Scientist: The target is a Streptosporangiales phosphodiesterase: MRKTRAVSTDWRQEIERSGYYPGLVIDAVASALGDESAEAFVVHHEATFDPAMEMRRHITVLLLTATRLIVCHTDDHPADEPGGRPHASTTTDANQLGNIQSVALTRVVSDPANYAPGTLPSEAVLTIGLSVNWGSMANIDLEPASCSDDSCELDHGYTGAITAEPLTVRVSQAADGAESVANLLHFTSALSAATGR

The starting nanobody, numbered sequentially, is: QVQLVETGGGLVQAGGSLRLSCAASGSTSSLNAMGWFRQAPGKEREFVATISKSGVFTYYADSVKGRFTISRDNGKNMVYLQMHSLKPEDTAIYYCAANSGGFTPVESYYEYWGQGTQVTVSS

The two are predicted to dock like this:
Amino acid sequence: MRKTRAVSTDWRQEIERSGYYPGLVIDAVASALGDESAEAFVVHHEATFDPAMEMRRHITVLLLTATRLIVCHTDDHPADEPGGRPHASTTTDANQLGNIQSVALTRVVSDPANYAPGTLPSEAVLTIGLSVNWGSMANIDLEPASCSDDSCELDHGYTGAITAEPLTVRVSQAADGAESVANLLHFTSALSAATGR
Amino acid sequence: QVQLVETGGGLVQAGGSLRLSCAASGSTSSLNAMGWFRQAPGKEREFVATISKSGVFTYYADSVKGRFTISRDNGKNMVYLQMHSLKPEDTAIYYCAANSGGFTPVESYYEYWGQGTQVTVSS
């Protein structure tokens, strides 16, 4: 293997290869990363359908540092008005590794009766549960508080719940290639070890 | 340009131990992950272990888990592979590899490679 040339791959180059607003995404990730090194990363580009049945595309970037998980989501949005200009939003969320409550990996295996040990799954789904906090992944639902006594005339204010929406990344061999599935499995192993799972 | 030089290979009895070293020189500040791959006679090169820049993240092939330990000393630009409980199946040329991108077992991401060091485990 002397003098062999390898493909150089870092998170900037992977974002460039996606072709999805690479300047915007790189700026957002670099701002969140600061002076830390990205120790491992996933760059995943996908499409979803919204309730209006329009296809939307987005990119998810995951980075692990020695101390944090950085998540960057970038989405297209249609123009606010007919004939207007579309826009994109990018959201970065940096979580201390101690704030990660769960790391779940779902492996989808075709033809399980003939499964050979070590076979790469046809799909992998990473689901990350975060501690409830005031990050971009939290939902806040508030309702007026009520009293169980019908004769109560006191103002009870509001009650509510804060919920964290789990982060989910789905990668398949058919759509994304075998190396992408392998990389997600590898990233998940590193993340799980860092969080104690 | 980065150069990687492996040392520490040799002949060892089954059940024995050996420590491989990899010295990195040149433009080493750009390096992130470093790792070890091996190639047995007549076989494809395979992943052994990798370690992230900070040393916080490590990953091992299933065949070596619990027996091999990767570590690094960034002050000396060194990466080590401590091997215990060696088996004849571990006989191979061991290659040090490095990349600027990140911690991964995927061979195609590694930009820089050493010349290799022979490890032979006698039964």

Colleague: Every structure and binding outcome here comes from prediction, not measurement.

Scientist: Binder P105 and E111 lie in CDR3. The proline rests against target H186, while the glutamate touches A6 and hydrogen-bonds to S8. Is P105Y/E111I likely to harm binding?

Colleague: Yes, likely harmful, so the starting design stays. No reliable pose emerges. Losing proline's rigidity or glutamate's hydrogen bond could be responsible.

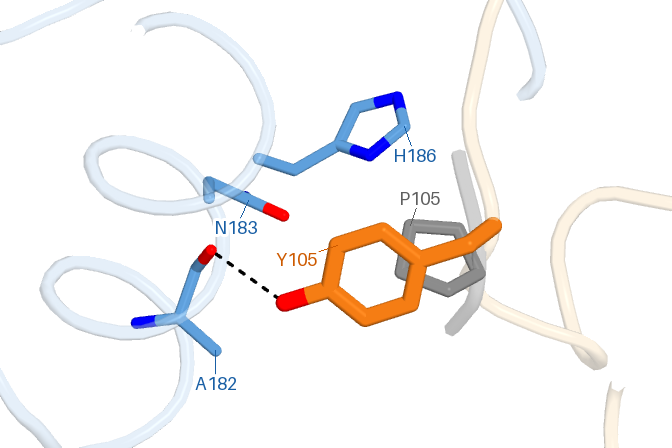
P105Y near target A182, N183 and H186, with the old side chain gray, the new one orange and target residues blue. Here and below, any dashes link polar atoms that lie close in one sampled model; the text goes by what most predictions agree on, which may be fewer bonds.

Scientist: F57, in CDR2, touches target E39, L64, T65, A190 and A194. In the model, does F57L/P105L tighten or loosen the complex?

Colleague: It loosens the modelled complex and leaves the pose uncertain. Leucine may cover that broad patch poorly, though the proline is also gone, so neither change can be singled out.

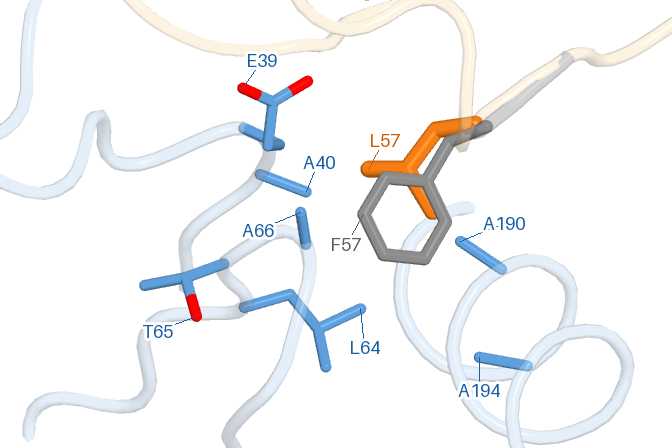
F57L laid onto the earlier pose, near target E39, L64, T65, A190 and A194.

Scientist: CDR2's Y59 meets target H186 and S189, and CDR3's V106 meets E179. Does Y59F/V106I bind more tightly?

Colleague: Yes, it is predicted to, and becomes the best design so far. F59 keeps touching H186, while I106 lies along the target helix at A182, N183 and H186. More nonpolar coverage of that helix may help, but the changes share the credit.

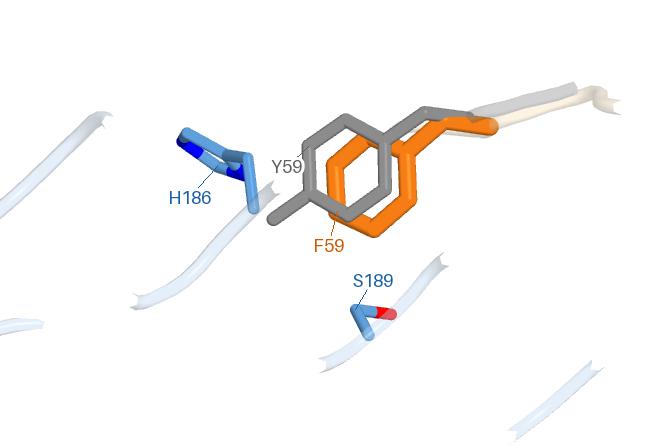
Y59F beside target H186 and S189.

Scientist: G102, in CDR3, forms a backbone hydrogen bond with target T9. If the binder carried G102S, would binding strengthen?

Colleague: Yes, predicted binding gets much stronger, and the change carries forward. Serine nestles against target F41 and hydrogen-bonds to its backbone, although binder N32 and K53 lose bonds to A38 and E39. A small polar side chain seems to suit this strand edge.

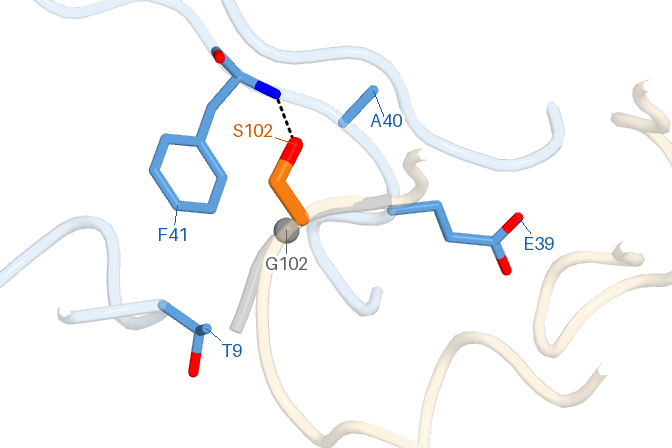
G102S among target T9, E39, A40 and F41.

Scientist: Next door, F103 touches target A190 and pairs backbones with E39. What would you expect from F103Y?

Colleague: Expect weaker binding, so phenylalanine stays. Tyrosine keeps the backbone bond but contacts A40 and H186 instead of A190, and binder I106 loses H186. The hydroxyl may fit poorly beside nonpolar A190, nudging the loop.

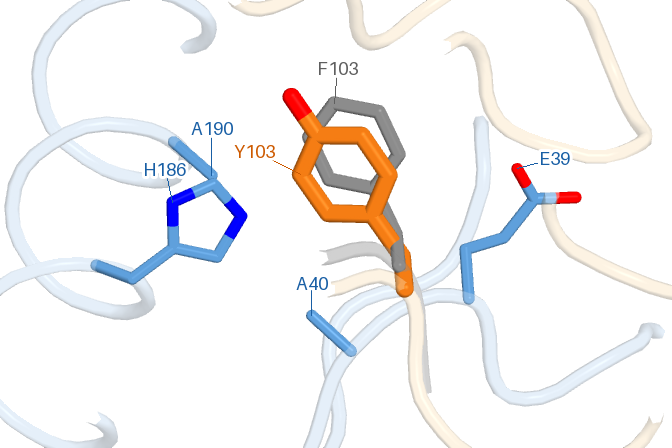
F103Y among target E39, A40, H186 and A190.

Scientist: Binder I106 now leans on target H186. Is I106Y likely to be harmful?

Colleague: Yes, it likely harms binding, and isoleucine remains. Tyrosine touches A182 instead, while binder F103 picks up H186. A compact aliphatic group probably fits this helix better than a long ring.

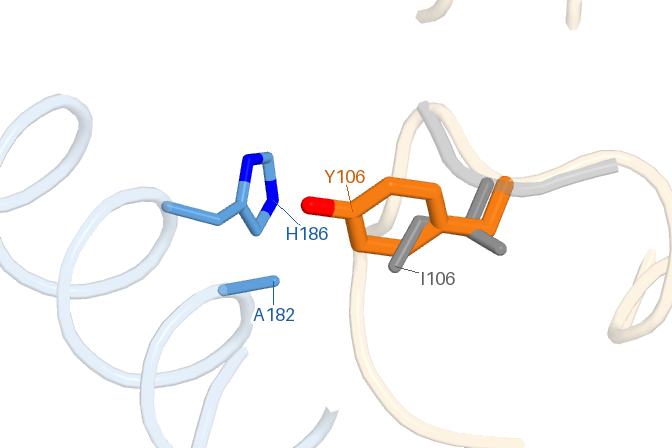
I106Y beside target A182 and H186.

Scientist: Binder F59 now contacts target H186 and S189, and S102 holds F41. Does F59Y/S102G tighten or loosen the model?

Colleague: It greatly loosens the modelled complex, so both reversals are dropped. Y59 keeps only H186, and glycine trades F41 for the backbone bond to T9. That fits serine's earlier benefit, though Y59 may contribute.

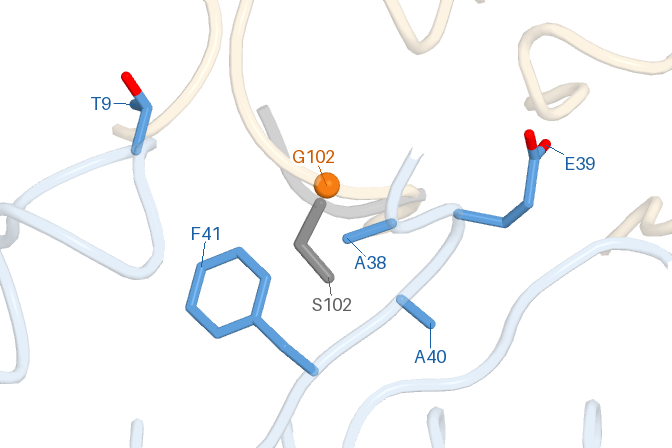
S102G near target T9, A38, E39, A40 and F41.

Scientist: S52, in CDR2, sits against target E39 and hydrogen-bonds to it. Does S52R bind more tightly than the best design so far?

Colleague: No, predicted binding is far weaker, without a dependable pose. Arginine complements glutamate's charge, but is probably too long for a spot where serine already reaches its partner.

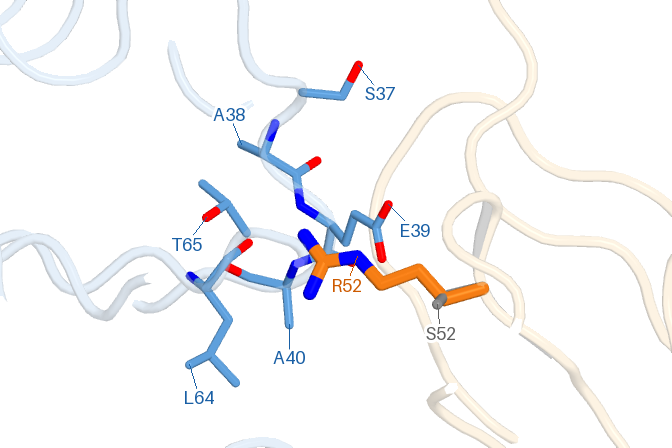
S52R laid onto the earlier pose, near target S37, A38, E39, L64 and T65.

Scientist: If the binder carried S52D at that same E39 contact, would binding strengthen?

Colleague: No, it is predicted to weaken sharply, again with no trustworthy pose. Aspartate is short, but would likely repel E39 and cannot normally donate serine's hydrogen bond.

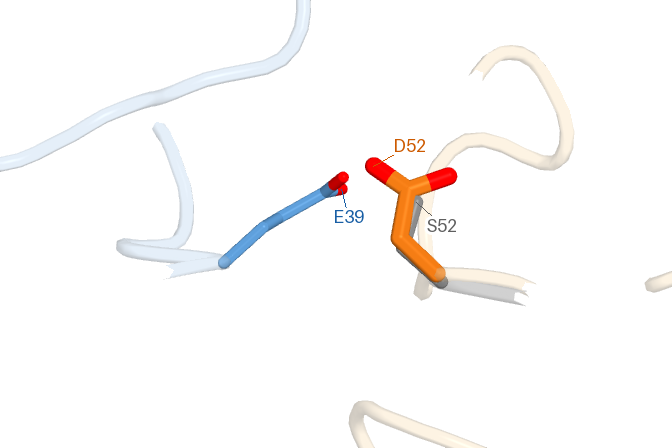
S52D laid onto the earlier pose, beside target E39.

Scientist: CDR3's S108 now only grazes target A6 and V7. What would you expect from S52Y/S108F, which also replaces the serine bonded to E39?

Colleague: Expect much weaker binding, and both serines stay. The placement is uncertain. Crowding at 52 would fit the arginine result, but the effect of S108F cannot be separated.

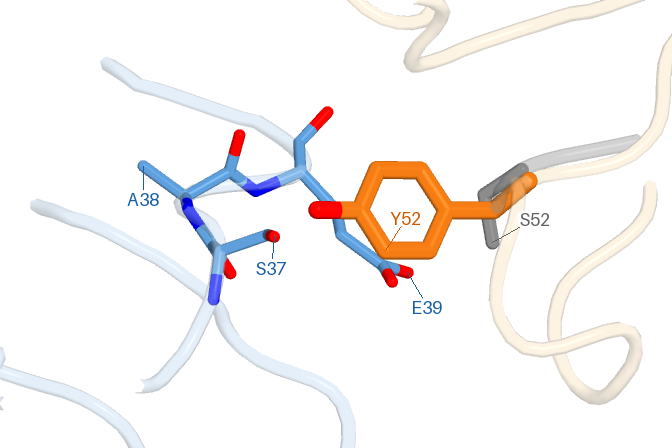
S52Y laid onto the earlier pose, near target S37, A38 and E39.

Scientist: CDR3's G101 just brushes target T9, E39 and F41, and I106 still touches H186. Is G101L/I106Y likely to hurt?

Colleague: Yes, likely very harmful, with no convincing pose, so it is set aside. I106Y alone costs less, suggesting that leucine adds trouble, perhaps because the loop needs glycine's small size or flexibility.

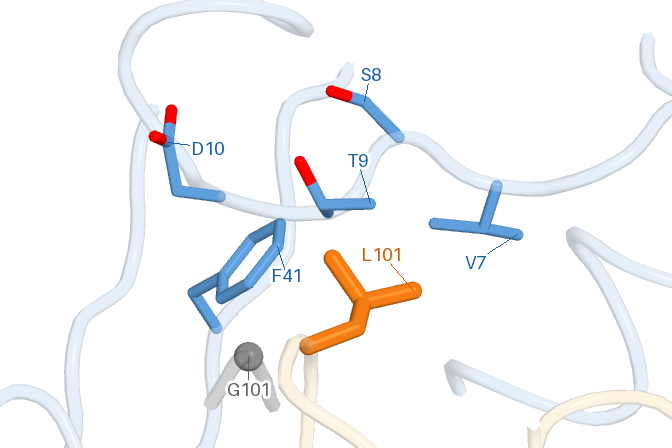
G101L near target V7, S8, T9, D10 and F41.

Scientist: Back to binder S102, which touches target F41 and bonds to its backbone. Does S102V tighten or loosen the modelled complex?

Colleague: It loosens it in the model. Valine contacts A40 and F41 and forms a backbone bond with T9, but has no hydroxyl to offer F41. The extra nonpolar contact apparently does not compensate.

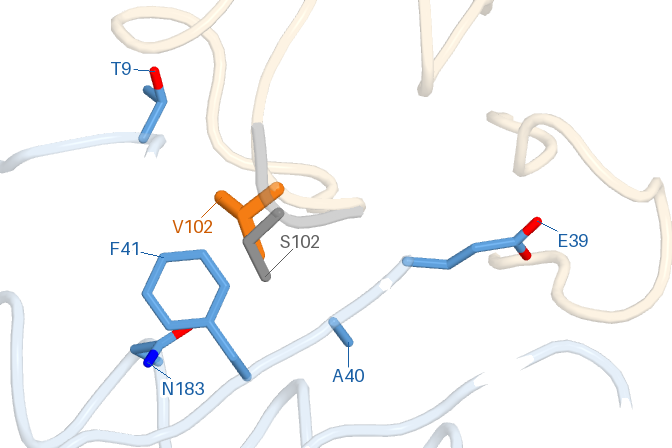
S102V among target T9, E39, A40, F41 and N183.

Scientist: With a ring replacing that serine beside target F41, does S102F bind more tightly?

Colleague: No, predicted binding is far weaker, so serine stays. Phenylalanine touches T9 and F41 without the hydrogen bond. Given valine's milder loss, bulk seems increasingly costly here.

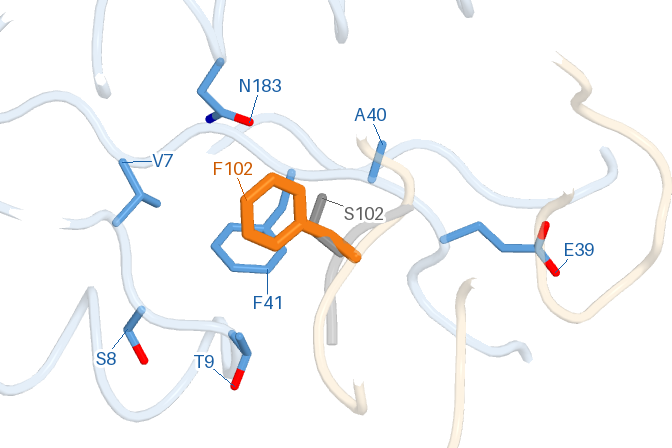
S102F near target T9, E39, A40, F41 and N183.

Scientist: CDR3's T104 now makes only slight contact with target H186. If the binder carried T104L, would binding strengthen?

Colleague: Yes, it is predicted to strengthen, giving a new best design so far. Leucine reaches A40 on the strand and N183, H186 and F187 on the helix, probably filling a partly hydrophobic gap. Binder N32 and K53 regain their bonds to A38 and E39. S102 loses its bond to F41, so that bond may not be serine's whole value.

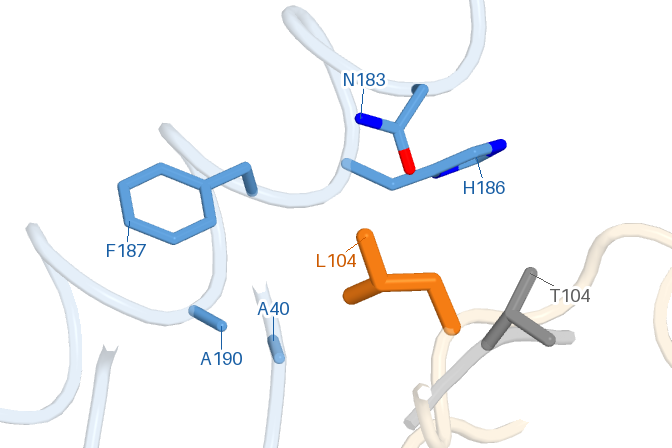
T104L among target A40, N183, H186, F187 and A190.

Scientist: K53, in CDR2, hydrogen-bonds to target E39 through its backbone. What would you expect from K53R?

Colleague: Expect roughly unchanged binding, so lysine is kept. Arginine only skims S37 and E39. The contacts don't explain why losing the bond costs so little.

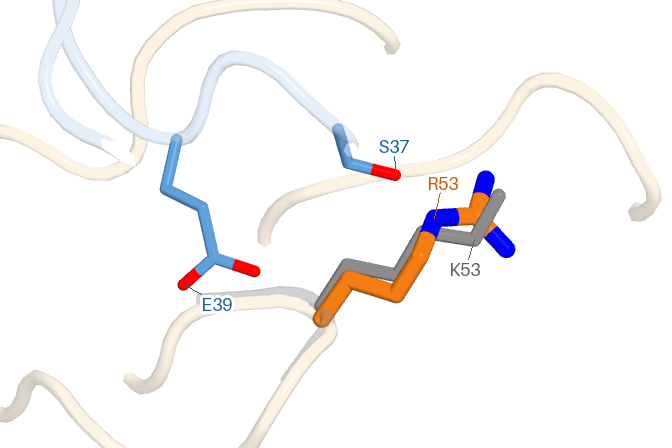
K53R beside target S37 and E39.

Scientist: Which design is best overall?

Colleague: The one with Y59F/G102S/T104L/V106I, which has a confidently modelled interface and far stronger predicted binding than the start: QVQLVETGGGLVQAGGSLRLSCAASGSTSSLNAMGWFRQAPGKEREFVATISKSGVFTFYADSVKGRFTISRDNGKNMVYLQMHSLKPEDTAIYYCAANSGSFLPIESYYEYWGQGTQVTVSS

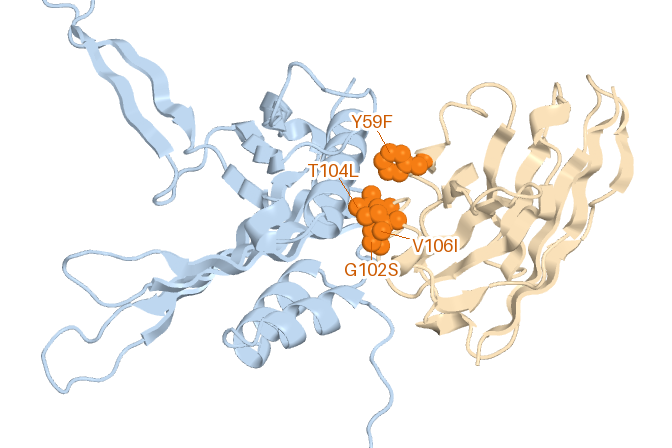
The final complex, with the target pale blue, the binder pale orange and the changed side chains as orange spheres.

Scientist: What does this target want from a binder?

Colleague: The predictions favor small polar groups along the target's E39 to F41 strand: binder S52 and S54 hydrogen-bonding to E39, and S102 against F41. They favor nonpolar side chains around the H186 helix, with binder L104 and F103 bridging helix and strand, and F59 and I106 covering the helix. F57, spanning target L64 to A194, also looks worth keeping, as do G101 and P105, though these are only changed in pairs.

They disfavor charge or bulk at binder position 52, anything larger than serine at 102, and tyrosine at 103 or 106.